Substitutions in an antibody Fv directed at eukaryotic translation initiation factor 1

The target was eukaryotic translation initiation factor 1: AGALANGAYPFADASKGDDLLPAGTEDYIHIRIQQRNGRKTLTTVQGIADDYDKKKLVKAFKKKFACNGTVIEHPEYGEVIQLQGDQRKNICQFLVEIGLAKDDQLKVHGF

The starting Fv, numbered sequentially along its heavy and light chains, was: VH: QVQLVQSGAEVKKPGSSVKVSCKASGGTFSDSSIHWVRQAPGQGLEWIGRILVEFGGANYNQKFKGRATITADKSTSTAYMELSSLRSEDTAVYYCARWDYLSETSAFYWGQGTLVTVSS VL: QIQLTQSPSSLSASVGDRVTITCSASSSVSYIYWYQQKPGKAPKAWIYYTSNLASGVPSRFSGSGSGTDYTLTISSLQPEDFATYYCQQADGILSTFGGGTKVEIK

Co-folded model of the target and the binder:
Amino acid sequence: AGALANGAYPFADASKGDDLLPAGTEDYIHIRIQQRNGRKTLTTVQGIADDYDKKKLVKAFKKKFACNGTVIEHPEYGEVIQLQGDQRKNICQFLVEIGLAKDDQLKVHGF
Amino acid sequence: QVQLVQSGAEVKKPGSSVKVSCKASGGTFSDSSIHWVRQAPGQGLEWIGRILVEFGGANYNQKFKGRATITADKSTSTAYMELSSLRSEDTAVYYCARWDYLSETSAFYWGQGTLVTVSS
Amino acid sequence: QIQLTQSPSSLSASVGDRVTITCSASSSVSYIYWYQQKPGKAPKAWIYYTSNLASGVPSRFSGSGSGTDYTLTISSLQPEDFATYYCQQADGILSTFGGGTKVEIK
Repeated sequence: AGALANGAYPFADASKGDDLLPAGTEDYIHIRIQQRNGRKTLTTVQGIADDYDKKKLVKAFKKKFACNGTVIEHPEYGEVIQLQGDQRKNICQFLVEIGLAKDDQLKVHGF
Repeated sequence: QVQLVQSGAEVKKPGSSVKVSCKASGGTFSDSSIHWVRQAPGQGLEWIGRILVEFGGANYNQKFKGRATITADKSTSTAYMELSSLRSEDTAVYYCARWDYLSETSAFYWGQGTLVTVSS
Repeated sequence: QIQLTQSPSSLSASVGDRVTITCSASSSVSYIYWYQQKPGKAPKAWIYYTSNLASGVPSRFSGSGSGTDYTLTISSLQPEDFATYYCQQADGILSTFGGGTKVEIK
């Protein structure tokens, strides 16, 4: 487990019973940044439920955030969304706004 | 202009199922969520659930889990809500409501409602 | 699930009166949406994102609030404002409606 991100991670106090969508600590959506080649930042989104079409979600992210993006296959985590730039705040706001996630289901990592 | 046209009124017996349709025109149907809301006679609005059309996945009010199924068909721009194991307290007007989440205004558009009457 | 409590449940007021309707959430929400519904009709979007008027809504209407406490205000009540007003929260996965406030014109 890497360090957990602090300041940009909103908390939601909505306690929920068992749903099909992520709830509780094991079902987080993980939002991370990575730097490549020193300057380029990428944002990855891991853990969106399998019944969502991630390729179509990436199309919406690209349109809303005016950025490049793709879905990659990770050997361990399966389909992971990758976006150009630091999109951590934008992703959190959008996912909550459209009702795909609650604040307490989002884990923002990195710096 | 976004418009939503729902299927006609239905009379159902207890224990049966009903499937209400909601055909959308205008805007980009795939960039929307479709919500289902009901209103029993003389009562307020009760949220049943919603579906994100482009991404899939539906979420439901816990009260309706196991009885309600919400689907969407992009090829016909139509959403559906099926409610099973009907009982008399399910008598209500059922509304679909559309939210275009990529639109600058983020407004909800409502269908005209479908009266479902459950009686023996 | 977040519960919304509207107050009052009904009111009677004269044309020209200032009317305030409250919507209290059981826990903090990001935005409240307001709807107007007239008898026998579908609800109409009235206020979105707490304070933005939907298209065609008269400027005598306003919305405000944050956290758990939100209001809809009519600065000078008109005869066409007779309706029931509902608040809604739609944060995250689940949505809920308030119980409604029926506004009657004397």

All structures and binding effects described here were predicted by computation, and none was measured.

The first candidate carried heavy Arg50Thr in CDR-H2. The starting Fv, which served as parent, could not be placed reliably on the target, so its contacts were unknown. Predicted affinity for the variant went down. Its placement was also uncertain, leaving the cost of removing this long, charged side chain unexplained.

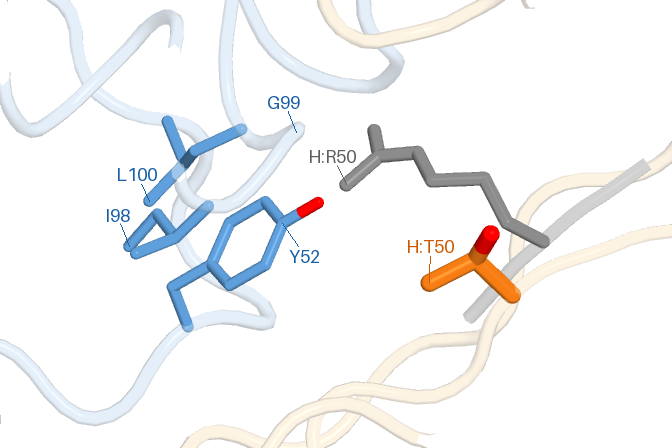
Heavy Arg50Thr is shown near target Tyr52, Ile98, Gly99 and Leu100, with the old side chain gray, the new one orange and the target residues blue. Each close-up shows one of several predicted models, with close polar atoms joined by dashes; the text counts only contacts that most of the models share.

The next candidate combined heavy Arg50Val/light Leu94Arg, removing a positive charge from CDR-H2 and adding one to CDR-L3. Following these substitutions, modelled binding was reduced. No dependable pose emerged, and the two effects could not be separated.

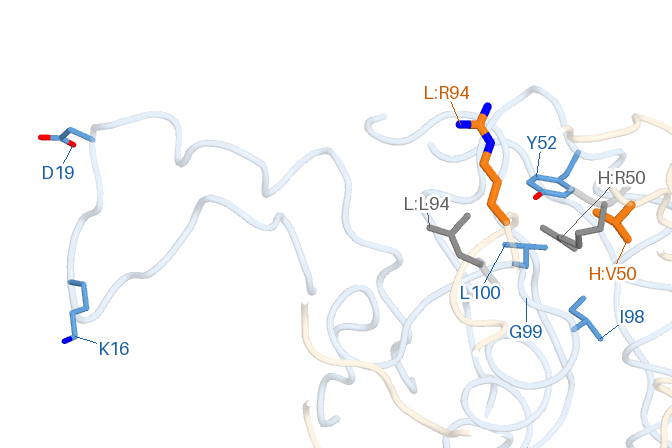
Heavy Arg50Val/light Leu94Arg is shown with target Lys16, Asp19, Tyr52 and Ile98 to Leu100.

Heavy Phe55His put a smaller, more polar ring into CDR-H2. Taken alone, this variant was expected to bind less tightly than the parent. A need for hydrophobic surface was plausible, although there were no reliable contacts to compare.

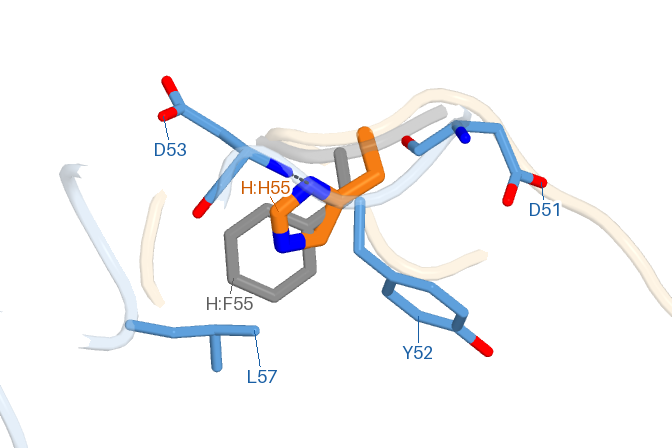
Heavy Phe55His is shown near target Asp51, Tyr52, Asp53 and Leu57, with the parent laid onto the variant's pose.

Heavy Leu52Tyr/Tyr101Val added an aromatic ring to CDR-H2 and removed one from CDR-H3. The main result was that the pair weakened the predicted interaction. The complex remained poorly defined, and neither substitution could be singled out.

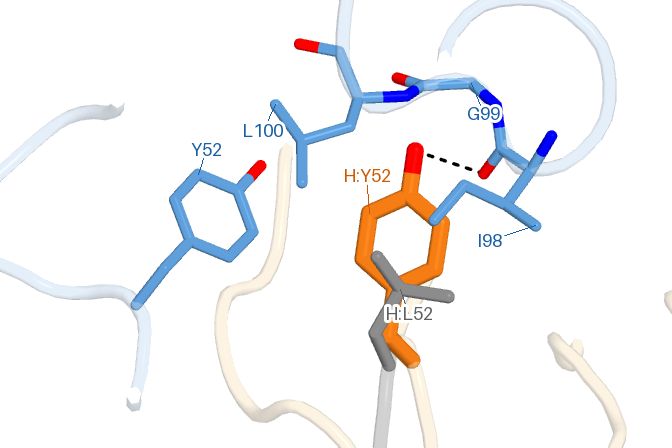
Heavy Leu52Tyr is shown with target Tyr52, Ile98, Gly99 and Leu100.

Heavy Leu102Phe exchanged an aliphatic side chain in CDR-H3 for an aromatic one. Evaluation of the model suggested poorer binding, with no trustworthy geometry to show why.

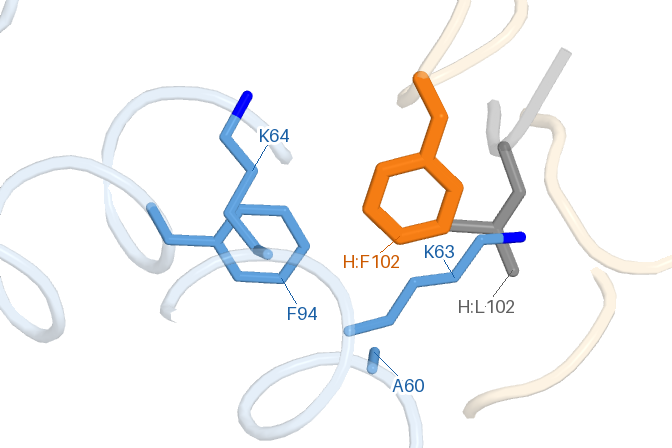
Heavy Leu102Phe is shown with target Ala60, Lys63, Lys64 and Phe94.

Heavy Gly57Lys/Leu102His replaced a flexible CDR-H2 glycine with a charged residue and made CDR-H3 more polar. Predicted affinity fell. The binding mode was again unresolved, as was the share of each substitution.

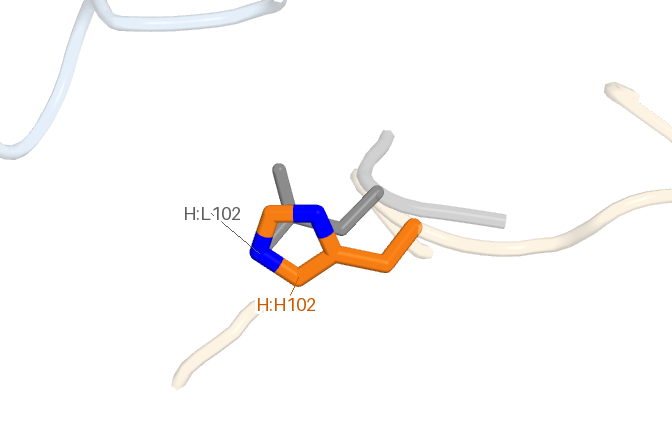
Heavy Leu102His is shown with the parent laid onto the variant's pose and no target residue close enough to draw.

Heavy Glu54Ser shortened a CDR-H2 side chain and removed its negative charge. Following this substitution, computed binding was reduced. Without a settled pose, the loss could not be traced to a contact.

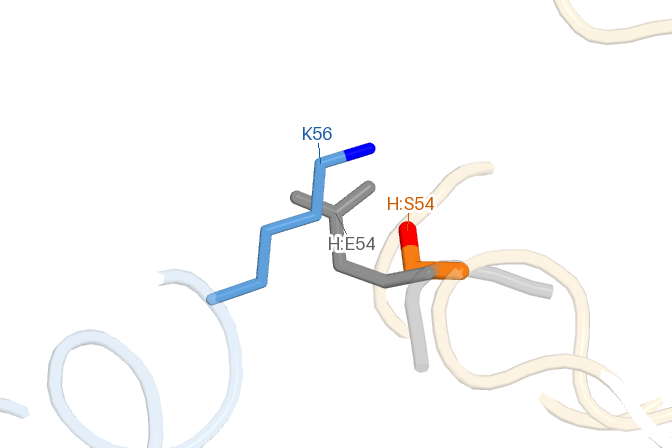
Heavy Glu54Ser is shown with target Lys56.

Light Ile93Pro altered a CDR-L3 residue whose partners were likewise unknown. On its own, this variant was predicted to bind far more tightly than the starting Fv, and it became the parent. The complex now had a well-defined pose, with light Pro93 resting against target Leu100 and Ala101. Because proline restricts the backbone, it may have held CDR-L3 in a shape that fitted this target loop.

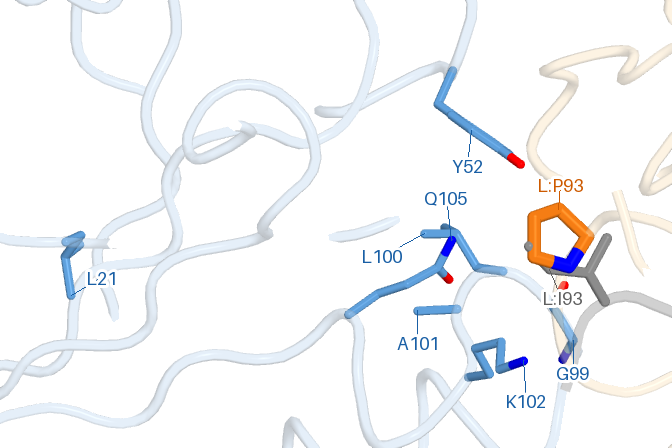
Light Ile93Pro is shown with target Leu21, Tyr52, Gly99 to Lys102 and Gln105.

Heavy Arg50Asn/Gly57Phe changed two CDR-H2 residues. In the parent, heavy Arg50 hydrogen-bonded to target Tyr52 and the backbone of target Gly99, while heavy Gly57 shared a backbone hydrogen bond with target Asp51. The central finding was that the pair greatly weakened the modelled interaction. The Fv could no longer be placed reliably. Asparagine may have lacked the reach of arginine, or phenylalanine may have distorted a backbone suited to glycine.

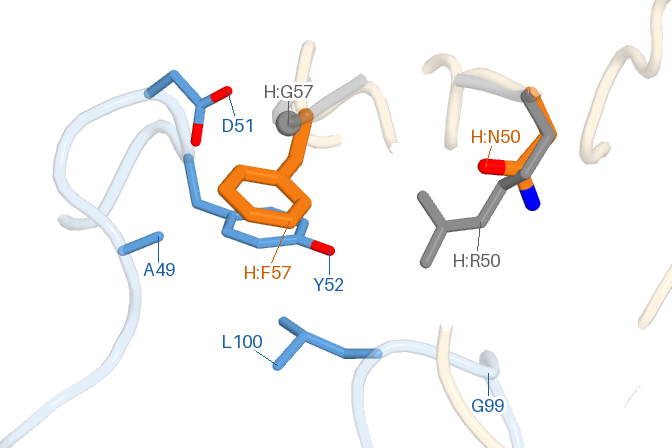
Heavy Arg50Asn/Gly57Phe is laid onto the parent's pose near target Ala49, Asp51, Tyr52, Gly99 and Leu100.

Heavy Ala58His enlarged a CDR-H2 residue that only grazed target Asp51. The calculation suggested poorer binding. Histidine found no stable partner, and heavy Leu52 lost its packing against target Leu100, although heavy Glu54 and Leu102 gained contacts with target Lys56 and Phe94, respectively. The added bulk may have acted indirectly by disturbing the loop.

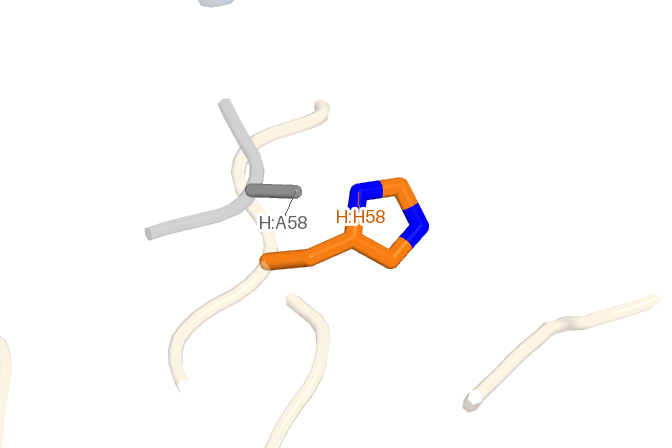
Heavy Ala58His is shown with no target residue close enough to draw.

Light Pro93Ser replaced the ring lying against target Leu100 and Ala101 with a small polar side chain. Predicted affinity dropped sharply, and the pose became uncertain. Serine, like the original isoleucine, lacks the backbone constraint of proline, which supported a role for loop shape.

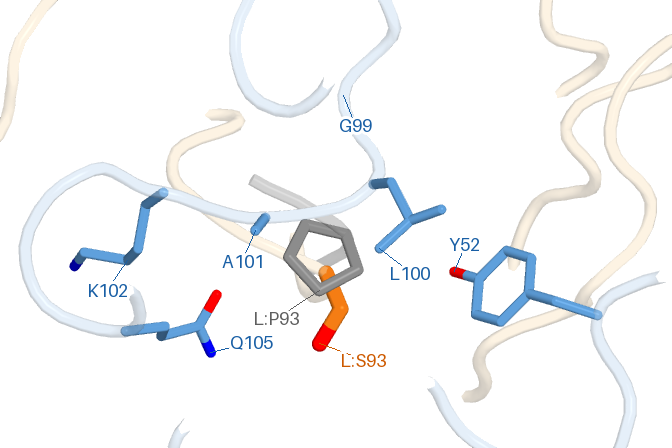
Light Pro93Ser is laid onto the parent's pose near target Tyr52, Gly99 to Lys102 and Gln105.

Heavy Trp99Arg changed a CDR-H3 residue that had no consistent contact with the target. Following this substitution, modelled binding was enhanced, and the candidate became the parent, retaining light Pro93. Heavy Arg99 formed a hydrogen bond to the backbone of target Glu97, and heavy Glu54 came to rest against target Lys56. The flexible arginine probably suited this site because backbone carbonyls near the end of a helix are often free to accept hydrogen bonds.

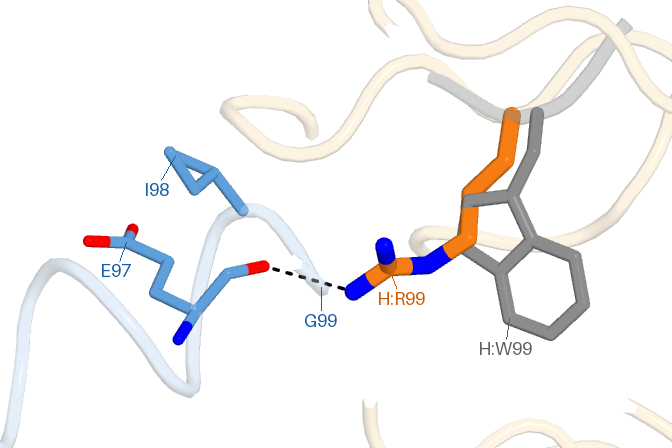
Heavy Trp99Arg is shown with target Glu97, Ile98 and Gly99.

Heavy Gly56Lys added a positive charge where CDR-H2 lightly touched target Asp51 and Tyr52. Taken alone, the variant was expected to bind less tightly than the parent. Lysine merely brushed target Asp51 and Asp53, pairing with neither. The contact between heavy Glu54 and target Lys56 became a salt bridge, but the backbone bond from heavy Gly57 to target Asp51 was lost. Glycine may have permitted the loop conformation that this bond required.

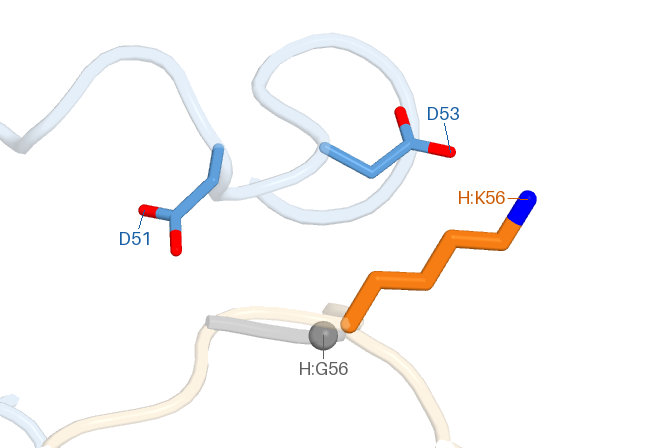
Heavy Gly56Lys is shown with target Asp51 and Asp53.

Heavy Asn59Ile/light Gly92Phe replaced a CDR-H2 asparagine hydrogen-bonded to target Tyr52 and a CDR-L3 glycine that skimmed target Gly99, Ala101 and Lys102. The net effect was a weaker predicted interaction. Phenylalanine packed against those three residues, but isoleucine kept only a marginal contact with target Tyr52, and light Pro93 lost its packing on target Ala101. These losses may have outweighed the added surface, although neither substitution was tested separately.

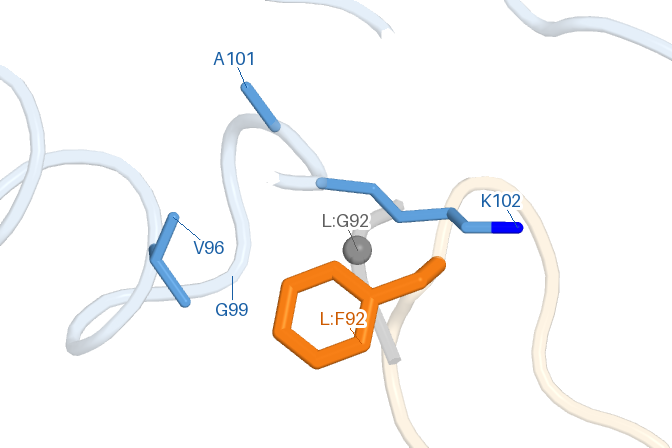
Light Gly92Phe is shown near target Val96, Gly99, Ala101 and Lys102, with the parent laid onto the variant's pose.

Heavy Tyr101Met replaced a CDR-H3 ring that lay against target Ile98. Modelling pointed to poorer binding. Methionine kept that contact, but heavy Arg99 lost its bond to target Glu97, and heavy Glu54 its packing on target Lys56. The more rigid tyrosine may therefore have helped to position its neighbors.

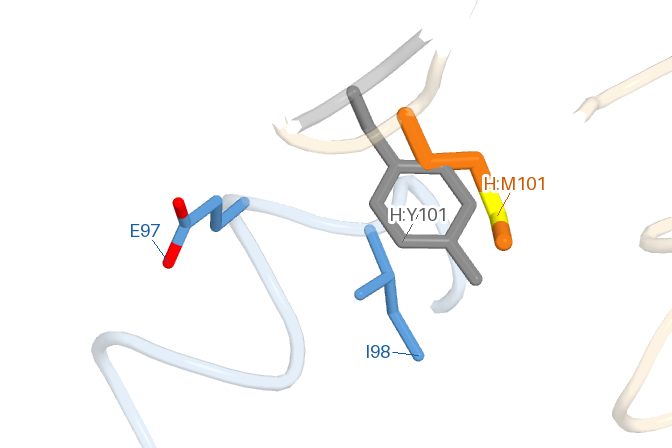
Heavy Tyr101Met is shown with target Glu97 and Ile98.

Light Pro93Tyr placed a large aromatic residue where the parent's proline met target Ala101. Predicted affinity went down steeply. Tyrosine packed against target Lys102 instead, and the Fv shifted. Heavy Asp31 and Leu102 gained contacts with target Lys63, and heavy Tyr101 with target Phe94. However, heavy Phe55 parted from target Phe94, light Asp91 from target Lys102, and heavy Gly57 lost its bond to target Asp51. Isoleucine, serine and tyrosine had thus all fared far worse than proline, suggesting that backbone geometry mattered more than size.

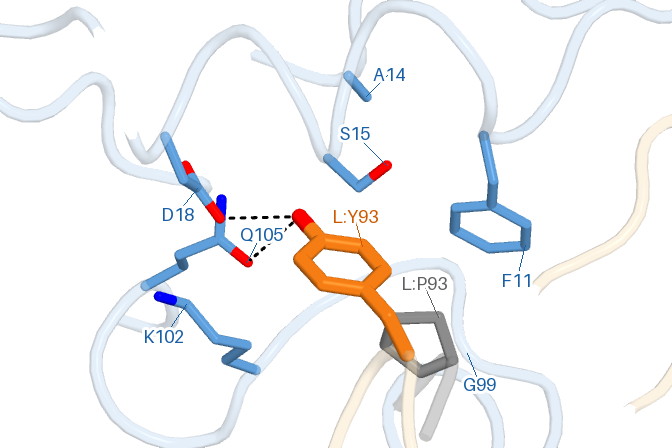
Light Pro93Tyr is shown near target residues including Phe11, Asp18, Lys102 and Gln105, with the parent laid onto the variant's pose.

Heavy Phe55Val shortened a side chain nestled among target Lys56, Leu57, Ala60, Phe94 and Ile98, at a residue whose backbone bonded to that of target Asp53. Following this substitution, computed binding was reduced. Valine kept the bond but packed only against target Tyr52 and Leu57, and the pose moved. Heavy Leu52 lost its packing on target Ile98 and Leu100, and heavy Gly57 its backbone bond. New contacts, including salt bridges from heavy Asp31 and Glu54 to target Lys63 and Lys56, did not compensate. Together with the histidine result, this suggested that bridging the two target helices required a large hydrophobic ring.

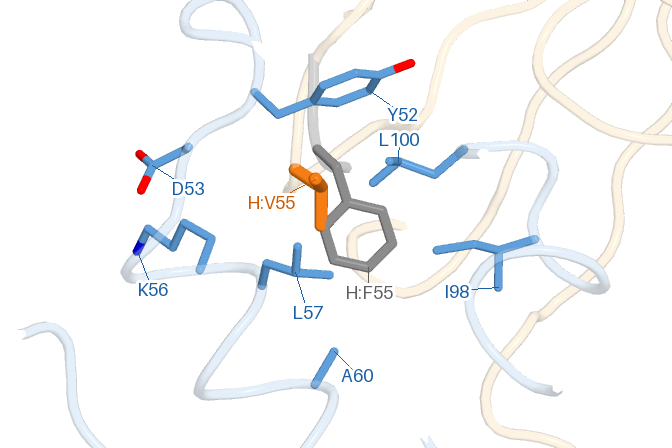
Heavy Phe55Val is shown with target Tyr52, Asp53, Lys56, Leu57, Ala60, Ile98 and Leu100.

Heavy Leu102Tyr/light Tyr31Lys changed a CDR-H3 leucine that scarcely reached target Glu97 and a CDR-L1 tyrosine with no stable target contact. Taken as a whole, the variant was predicted to bind more tightly than the parent, and both substitutions were kept. Heavy Tyr102 packed against target Phe94 and Glu97, whereas light Lys31 made no lasting contact. A ring with a polar tip plausibly suited this partly hydrophobic, partly charged surface, but the gain could not be assigned to either substitution. Phenylalanine at heavy 102 had been unfavorable in the starting Fv, as had the pair containing histidine, so the hydroxyl, the different parent or light Lys31 may have mattered.

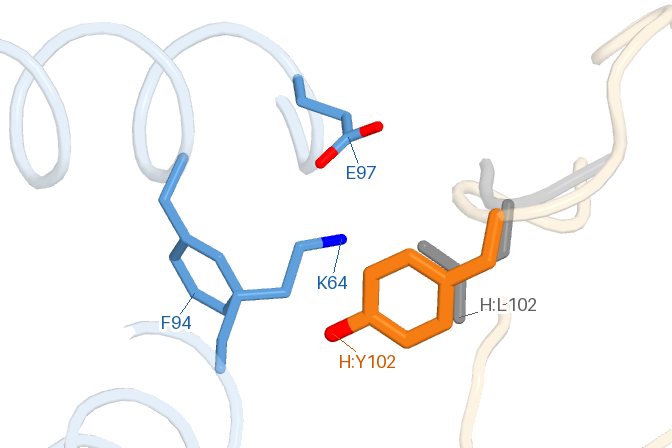
Heavy Leu102Tyr is shown with target Lys64, Phe94 and Glu97.

The best design overall carried heavy Trp99Arg/Leu102Tyr and light Tyr31Lys/Ile93Pro. Its interface was modelled with confidence, and its predicted binding was far better than that of the starting Fv. Its sequence was: VH: QVQLVQSGAEVKKPGSSVKVSCKASGGTFSDSSIHWVRQAPGQGLEWIGRILVEFGGANYNQKFKGRATITADKSTSTAYMELSSLRSEDTAVYYCARRDYYSETSAFYWGQGTLVTVSS VL: QIQLTQSPSSLSASVGDRVTITCSASSSVSKIYWYQQKPGKAPKAWIYYTSNLASGVPSRFSGSGSGTDYTLTISSLQPEDFATYYCQQADGPLSTFGGGTKVEIK

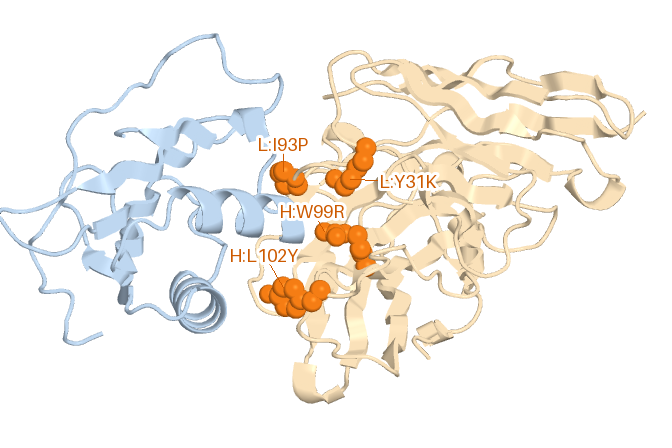
The whole final complex is shown with the target pale blue, the Fv pale orange and the side chains that differ from the start as orange spheres.

The predictions favored a binder that covered the hydrophobic surface around target Leu57, Phe94, Ile98 and Leu100. This called for a large nonpolar ring at heavy 55, supported by leucine at heavy 52 and tyrosine at heavy 101, and possibly tyrosine at heavy 102. Proline at light 93, against target Ala101, was the clearest preference. Hydrogen bonds surrounded this packing: long arginines at heavy 50 and 99 reached the backbone of target Gly99 and Glu97, heavy Arg50 and Asn59 engaged target Tyr52, and the CDR-H2 backbone paired with target Asp51 and Asp53.

The predictions disfavored replacing light Pro93 or heavy Arg50, making heavy 55 smaller or more polar, removing the ring at heavy 101, and shortening heavy Glu54, which lay against target Lys56. Candidates with bulky residues at heavy 56 to 58 also fared worse, and new salt bridges did not make up for lost packing or backbone hydrogen bonds.